How can an antibody cover exposed hydrocarbon while satisfying the polar and charged groups around it? This site on a helix-turn-helix DNA binding protein mixes leucine, isoleucine and proline with serine, threonine and arginine, and any polar group that gives up water needs a new partner. The structures here are predictions, and every outcome is computed from them, with nothing measured.

Target sequence: MSSPTRELIEIQLGATKRKSLTGLVRQGRQAGHGWRKIADAVSRESGIPVSHTTIARWFENEAVTS

Starting antibody Fv: VH: QVQLVQSGAEVKKPGSSVKVSCKASGGTLSNQYISWVRQAPGQGLEWMGGILTNPGVANYAQKFQGRVTITADESTSTAYMELSSLRSEDTAVYYCARYEFDDDSDDDDEVGRKMIWGQGTTVTVSS VL: QSALTQPASVSASPGQSITISCTGTSSDVGRIDDVSWYQQHPGKAPKLLIFDVSYRISGVSHRFSGSKSGNTASLTISGLQAEDEADYYCASDDDKEPLVFGTGTKVTVL

Structure prediction before any mutation:
Amino acid sequence: MSSPTRELIEIQLGATKRKSLTGLVRQGRQAGHGWRKIADAVSRESGIPVSHTTIARWFENEAVTS
Amino acid sequence: QVQLVQSGAEVKKPGSSVKVSCKASGGTLSNQYISWVRQAPGQGLEWMGGILTNPGVANYAQKFQGRVTITADESTSTAYMELSSLRSEDTAVYYCARYEFDDDSDDDDEVGRKMIWGQGTTVTVSS
Amino acid sequence: QSALTQPASVSASPGQSITISCTGTSSDVGRIDDVSWYQQHPGKAPKLLIFDVSYRISGVSHRFSGSKSGNTASLTISGLQAEDEADYYCASDDDKEPLVFGTGTKVTVL
């Protein structure tokens, strides 16, 4: 179950950037970025602020870590 | 500097509606989430809802679901909040707000972002 | 319908430190991890001070710091000054809304 914040982020990224949240996170991880830099990029790209702790929590058990 | 300029104060009767505008000056509303927050006299802050200006998708606080409608017009760089079926407890200052993201902070403990608020619109509902 | 509970008021003399608590009405620790803090002077719009529990917004005095323990976030103001007299709100999301404000705390500088 996605949080309301995550849903807003996904809608904005999909509609305006043709990106998924997972894709943006994967891109950052592949570039060697930590969760703070990834969360800052997600926030800027979506216009919806999100903390690095929240991004890490959403993705700590998802495929992007593999 | 981007500013959010809101429409002027309103006096309304119970049962009517109010529509408050929020215009971006010195920038656009493109690709932004605009929040609406109100504050009754002597009371705390209360989030009402917000809108993703592209694609024009709004969401609402549960308390206001069914009474509030939030829209945006990119051509005029203006967002709107309309509250219907007004009651005396809707007397409040209504704010619009958005984040602006900036990556020029040198402090490890600082985040390069700020929040831009409109000046507030006082809505008075009296019988 | 979840509120973040804050004390109604806190007061101290100039130069002292104060701490404002913000406790979730649920036991969701993740909600406390996302806490922001806002300052509001009378007649003014709120100002964002701290995001993600402890990260100061650019330009905010280092006298303001945020922390958490368990289901409670805290805002500490050290070296209290007259201009710190204001209302303070914590905020976070919950399972239904992306932004929920705390009940607010009036800080009085004696």
């Amino acid at each position: 179950m996605s949080s309301p914040t995550r849903e807003l982020i996904e809608i904005q990224l999909g509609a305006t950037k043709r990106k998924s949240l997972t894709g943006l996170v994967r891109q950052g991880r592949q570039a060697g970025h930590g969760w703070r830099k990834i969360a800052d990029a997600v926030s800027r790209e979506s216009g919806i602020p999100v903390s690095h702790t929240t991004i890490a929590r959403w993705f700590e058990n998802e495929a992007v870590t593999s | 500097q981007v500013q959010l300029v809101q429409s002027g104060a309103e006096v309304k009767k119970p049962g009517s509606s109010v529509k408050v505008s929020c215009k971006a000056s010195g920038g656009t509303l493109s690709n932004q989430y605009i929040s609406w927050v109100r504050q009754a006299p002597g009371q705390g802050l209360e989030w009402m809802g917000g809108i993703l200006t592209n694609p024009g998708v709004a969401n609402y606080a549960q308390k206001f679901q069914g009474r509030v409608t939030i829209t945006a017009d990119e051509s005029t760089s203006t967002a709107y909040m309309e509250l219907s079926s007004l009651r005396s407890e809707d007397t409040a200052v209504y704010y619009c707000a958005r984040y602006e993201f900036d990556d020029d902070s040198d402090d490890d403990d600082e985040v390069g972002r700020k929040m831009i608020w409109g000046q507030g619109t006082t809505v008075t509902v009296s019988s | 319908q979840s509120a973040l509970t804050q004390p109604a008021s806190v007061s101290a003399s100039p130069g002292q430190s104060i701490t404002i608590s913000c406790t979730g009405t649920s036991s969701d620790v993740g909600r406390i991890d996302d806490v922001s803090w806002y300052q509001q002077h009378p007649g003014k719009a709120p100002k964002l001070l701290i995001f993600d529990v402890s990260y100061r917004i650019s330009g905010v005095s280092h006298r303001f710091s945020g922390s958490k323990s368990g289901n409670t976030a805290s805002l500490t103001i050290s070296g209290l000054q007259a201009e710190d007299e204001a209302d303070y709100y914590c905020a976070s999301d919950d399972d239904k809304e992306p932004l929920v404000f705390g009940t607010g705390t009036k800080v009085t500088v004696l």

Residues are numbered sequentially along each chain, without an antibody numbering scheme. Each design is made from the template, the best design so far, and replaces it only by ranking higher.

What do light-chain D52->Q in CDR-L2 and D95->M in CDR-L3 do to the starting antibody? The design ranks lower. Light-chain D52 hydrogen-bonds to target S51 and H52, whereas glutamine only rests against S51. The methionine merely grazes target M1 and P4, and light-chain D34 loses its salt bridge to target R57, so polar contacts seem to be given up for little return.

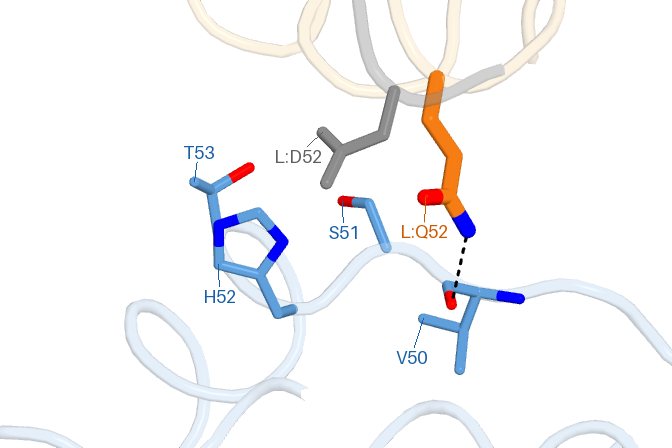
Light-chain D52->Q beside target V50, S51, H52 and T53, with the old side chain gray, the new one orange and target residues blue. Each close-up shows one of several predicted models, with close polar atoms joined by dashes; some don't hold up in repeat predictions, and the text doesn't count them.

How about heavy-chain Y33->T in CDR-H1, with light-chain G30->F and D34->S in CDR-L1? This is computed to be strongly unfavorable, and no reliable complex emerges. In the template, heavy-chain Y33 lies against target L8 and I48, while light-chain D34 bonds to target S51, T54 and R57. Shortening them may sacrifice those contacts, though the added phenylalanine could also matter.

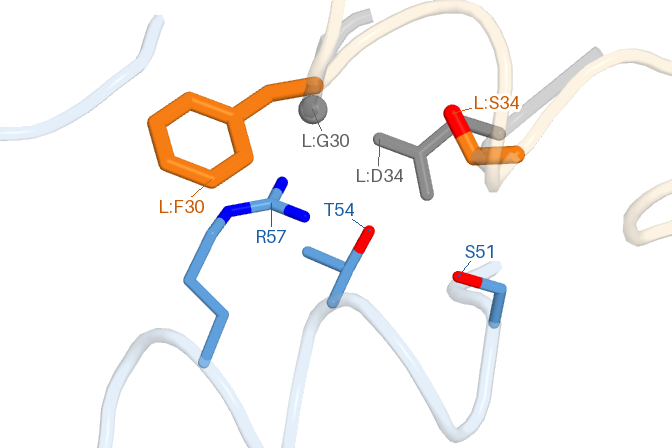
Light-chain D34->S and G30->F, overlaid on the template's pose near target S51, T54 and R57.

What if one hydroxyl is added and another removed, through heavy-chain V57->T in CDR-H2 and Y99->F in CDR-H3? The design ranks lower. The original valine contacts target I11 and the tyrosine contacts target P49. The new complex is too uncertain to show which substitution matters.

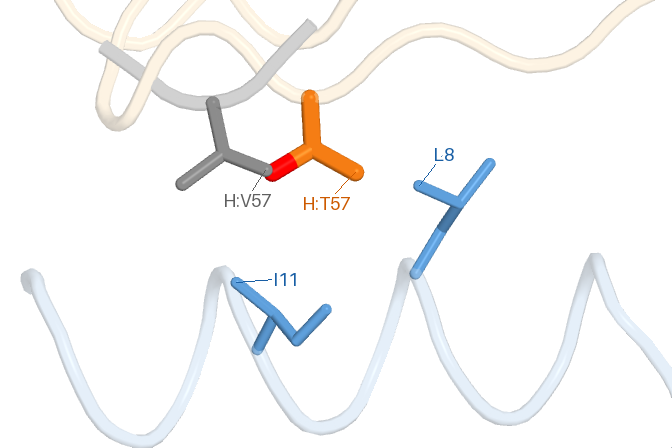
Heavy-chain V57->T near target L8 and I11.

What follows from heavy-chain P55->V in CDR-H2, heavy-chain D102->T in CDR-H3 and light-chain Y55->S in CDR-L2? The design ranks higher and becomes the template. Valine touches target I11 and A15 more lightly than proline, serine gives up the tyrosine's contacts with target R36 and H52, and heavy-chain position 102 has no steady partner before or after. Heavy-chain N54 gains a hydrogen bond to target Q12, but other bonds disappear, so the contacts do not readily explain the gain.

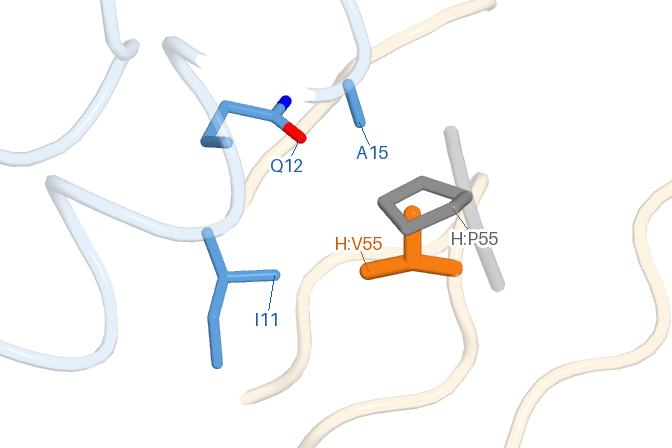
Heavy-chain P55->V beside target I11, Q12 and A15.

How does this template respond to heavy-chain Y33->N and V57->G, plus light-chain P98->W in CDR-L3? The result ranks far lower. Tryptophan reaches target L8 and I48 and hydrogen-bonds to T5, while asparagine bonds to the backbone of target G47. However, the tyrosine's packing on target L8 and I48 is gone, as is that of heavy-chain V57 on I11. The new contacts apparently do not compensate.

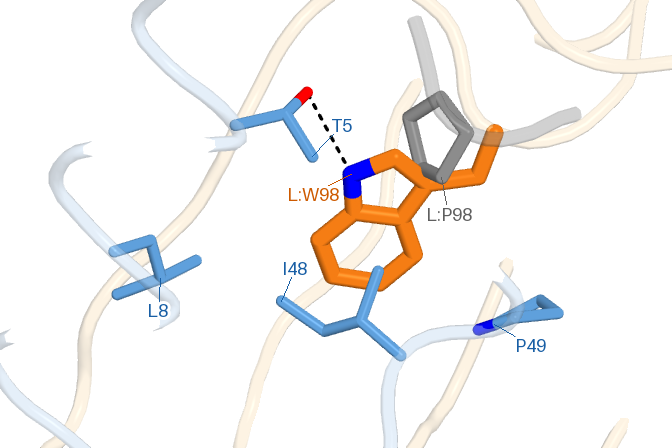
Light-chain P98->W with target T5, L8, I48 and P49.

What about heavy-chain N31->D in CDR-H1, heavy-chain L52->N in CDR-H2 and light-chain D93->G in CDR-L3? The combination is computed to be very unfavorable, and the antibody cannot be placed with confidence. Heavy-chain L52 had nestled among target L8, I11, Q12 and I48, a mostly nonpolar patch that probably suits asparagine poorly. The other mutations replace residues that touch target T16 and T54, so the cause may be shared.

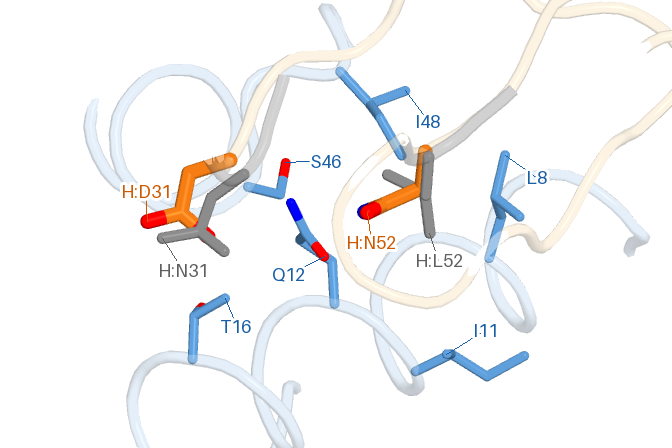
Heavy-chain L52->N and N31->D, overlaid on the template's pose near target L8, I11, Q12, T16, S46 and I48.

Where does heavy-chain L52->S with light-chain D52->Y stand? It ranks far lower, again without a dependable structure. Serine is probably too small and polar to cover the leucine's patch, and tyrosine lacks the charge for the salt bridge that light-chain D52 makes with target R36 in this template.

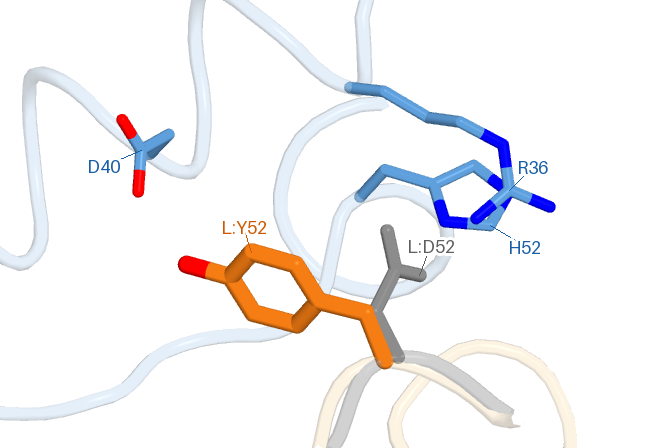
Light-chain D52->Y, overlaid on the template's pose near target R36, D40 and H52.

What happens with heavy-chain L52->D alongside light-chain D28->R and G30->S in CDR-L1? These mutations are computed to be unfavorable. Aspartate hydrogen-bonds to target Q12 but abandons L8, I11 and I48, while the two new light-chain residues make little or no contact. The antibody shifts and loses the salt bridge to target R36. A polar bond seems a poor substitute for the leucine's packing.

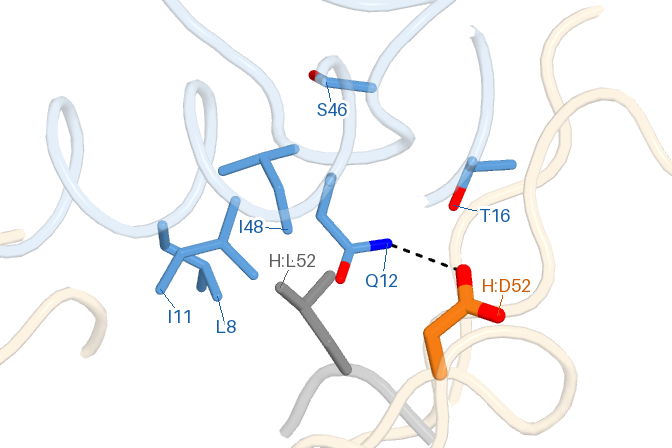
Heavy-chain L52->D among target L8, I11, Q12, T16, S46 and I48.

How do heavy-chain N31->G in CDR-H1 and R113->M in CDR-H3 fare? The pair is computed to be favorable, and both are carried forward. Glycine trades a contact with target T16 for a backbone hydrogen bond to Q12. The arginine only skimmed target D40 and S43, whereas methionine settles against P49, a natural nonpolar partner. Heavy-chain T102 and D104 also engage target R44, by a backbone hydrogen bond and a salt bridge respectively, although D104 nears the like charge of target D40. Either mutation could account for the gain.

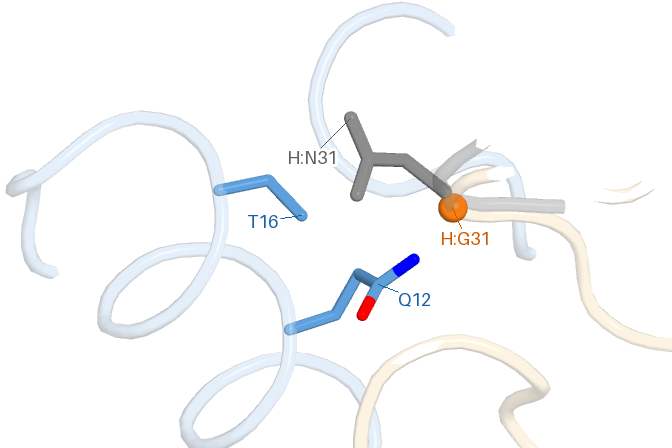
Heavy-chain N31->G beside target Q12 and T16.

What if heavy-chain L52->N is now combined with light-chain F51->N, in the framework, and light-chain D52->Y? The design ranks lower. The antibody shifts, and the heavy-chain asparagine keeps only target Q12 of the leucine's partners. Tyrosine takes over the phenylalanine's place against target P49, V50 and S51, but the aspartate's bonds to target R36 and H52 vanish. Keeping a ring on that loop appears insufficient to offset the losses.

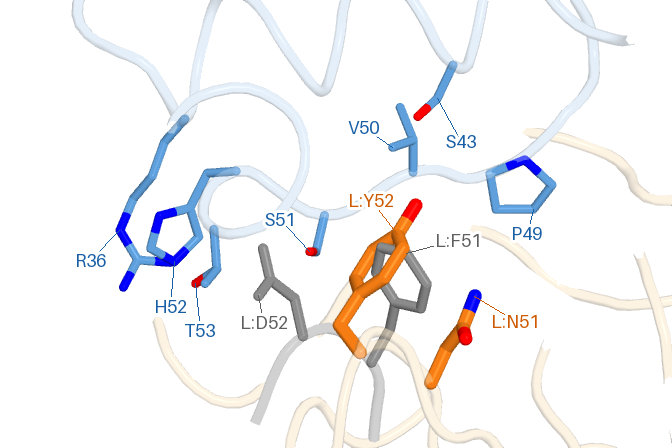
Light-chain D52->Y and F51->N with target R36, S43, P49, V50, S51, H52 and T53.

What comes of heavy-chain Y33->E and Y99->F with light-chain S54->N in CDR-L2? They are computed to be unfavorable. Phenylalanine preserves the contact with target P49, and asparagine adds a hydrogen bond to target R36. Glutamate, however, scarcely reaches target I48, and heavy-chain N59 loses target L8. Thinner cover of this nonpolar patch is a plausible cause.

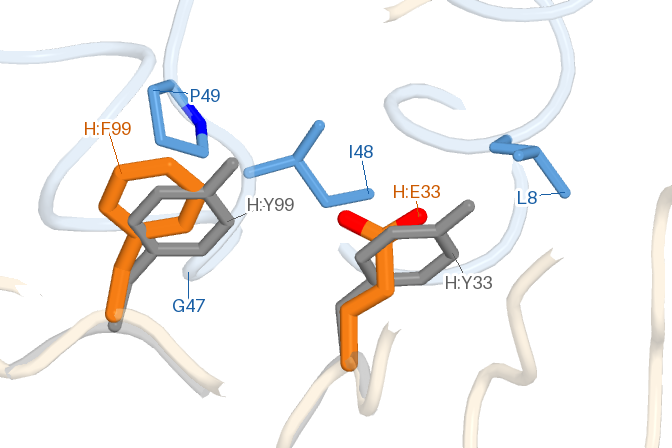
Heavy-chain Y33->E and Y99->F near target L8, G47, I48 and P49.

How does heavy-chain N54->T in CDR-H2, paired with light-chain P98->Q, compare? It ranks higher and becomes the template. Threonine exchanges a hydrogen bond to target Q12 for packing on T16. The glutamine has no lasting contact, but neighboring light-chain E97 gains a hydrogen bond to target S3, and light-chain D33 gains one to target T53. Heavy-chain D104 also escapes target D40. Some bonds are lost elsewhere, and the benefit may be partly indirect.

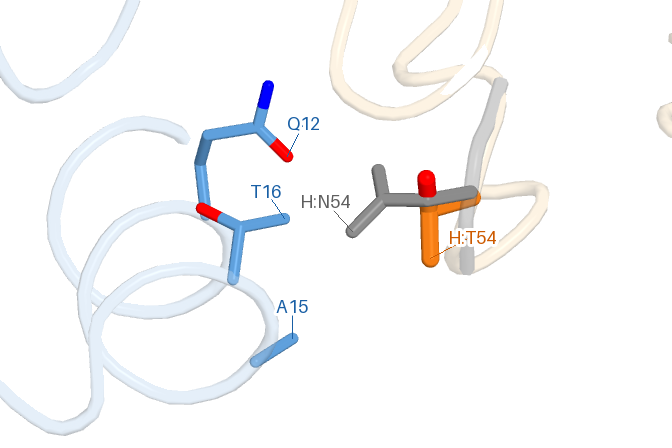
Heavy-chain N54->T beside target Q12, A15 and T16.

What is the effect of heavy-chain D104->N and V111->F in CDR-H3, with light-chain F51->Q? The design ranks lower. Asparagine replaces the salt bridge to target R44 with hydrogen bonds to D40 and R44, and the new phenylalanine leans on target D40. Glutamine loses nearly all of the old ring's contact with target P49, V50 and S51. The lost packing, the lost charge pair or both may be responsible.

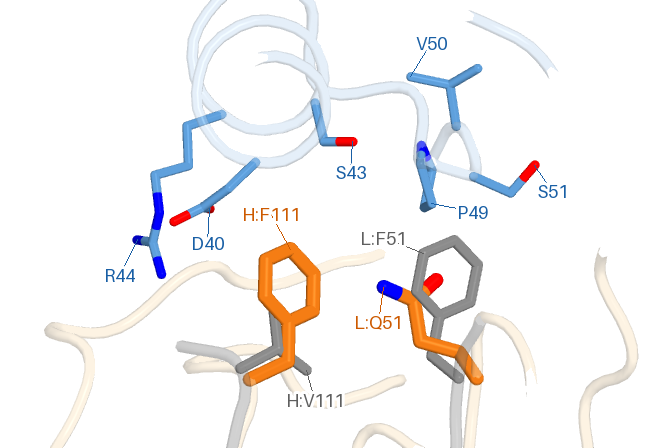
Light-chain F51->Q and heavy-chain V111->F with target D40, S43, R44, P49, V50 and S51.

What about light-chain R31->Y in CDR-L1 and E97->D in CDR-L3? The pair is computed to be unfavorable. Tyrosine removes a positive charge near target R57, but also the packing against it. The shorter aspartate keeps hydrogen bonds to target S3 and T5 but misses W58, and light-chain D33 loses contacts with target T53. These losses seem to outweigh any relief from repulsion.

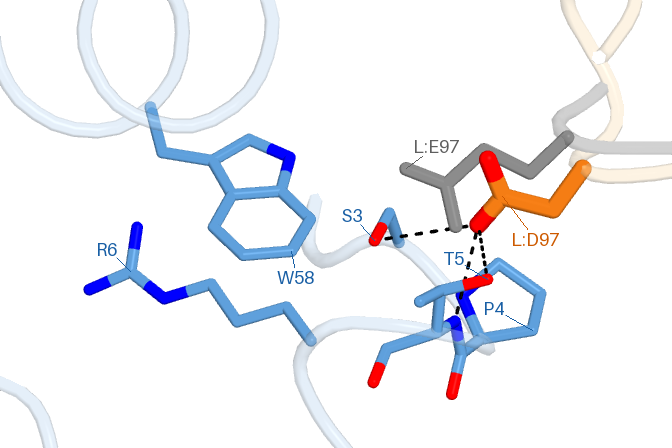
Light-chain E97->D with target S3, P4, T5, R6 and W58.

How does CDR-H3 take heavy-chain Y99->R and F101->P? The design ranks far lower and yields no trustworthy arrangement. In the template, the tyrosine covers target P49 and the phenylalanine lies along target S43, R44 and G47. Both rings are removed, and proline may also distort the loop.

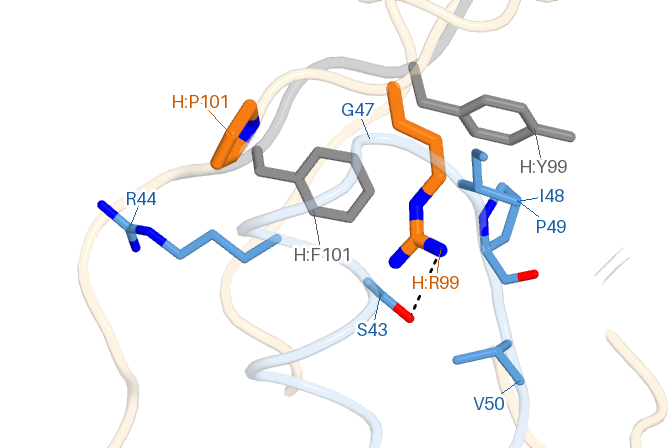
Heavy-chain Y99->R and F101->P near target S43, R44, G47, I48, P49 and V50.

The best design overall carries heavy-chain N31->G, N54->T, P55->V, D102->T and R113->M, with light-chain Y55->S and P98->Q. It ranks far higher than the start, and its interface is predicted with confidence.

Final sequence: VH: QVQLVQSGAEVKKPGSSVKVSCKASGGTLSGQYISWVRQAPGQGLEWMGGILTTVGVANYAQKFQGRVTITADESTSTAYMELSSLRSEDTAVYYCARYEFTDDSDDDDEVGMKMIWGQGTTVTVSS VL: QSALTQPASVSASPGQSITISCTGTSSDVGRIDDVSWYQQHPGKAPKLLIFDVSSRISGVSHRFSGSKSGNTASLTISGLQAEDEADYYCASDDDKEQLVFGTGTKVTVL

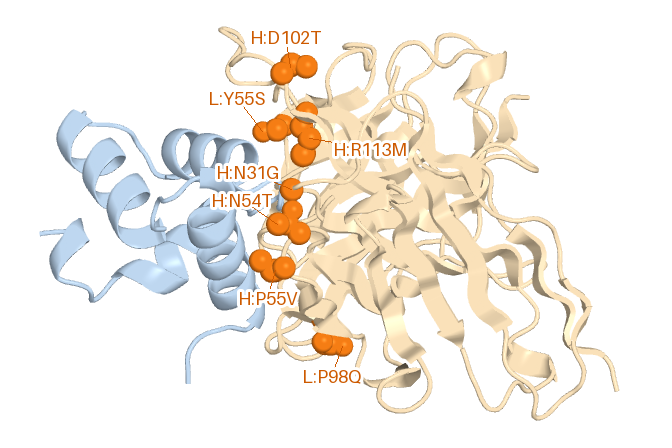
The final complex, with the target pale blue, the antibody pale orange and side chains that differ from the start as orange spheres.

The predictions favor nonpolar cover for the target's exposed hydrocarbon. Heavy-chain L52, Y33 and V55 supply aliphatic and aromatic surface for target L8, I11 and I48. Heavy-chain Y99 and M113 and light-chain F51 gather around target P49, with the ring of heavy-chain F101 alongside.

Around this core, they favor acidic side chains with suitable reach: light-chain D52 for target R36 and H52, light-chain D33 for target R57, heavy-chain D104 for target R44, and light-chain E97 for target S3, T5 and W58. Small residues, heavy-chain G31 and T54, fit beside target Q12 and T16.

They argue against making heavy-chain L52, heavy-chain Y33 or light-chain F51 smaller and more polar, removing the charge of light-chain D52, or stripping both rings from heavy-chain Y99 and F101. Because every design changes several residues at once, each of these preferences remains an inference.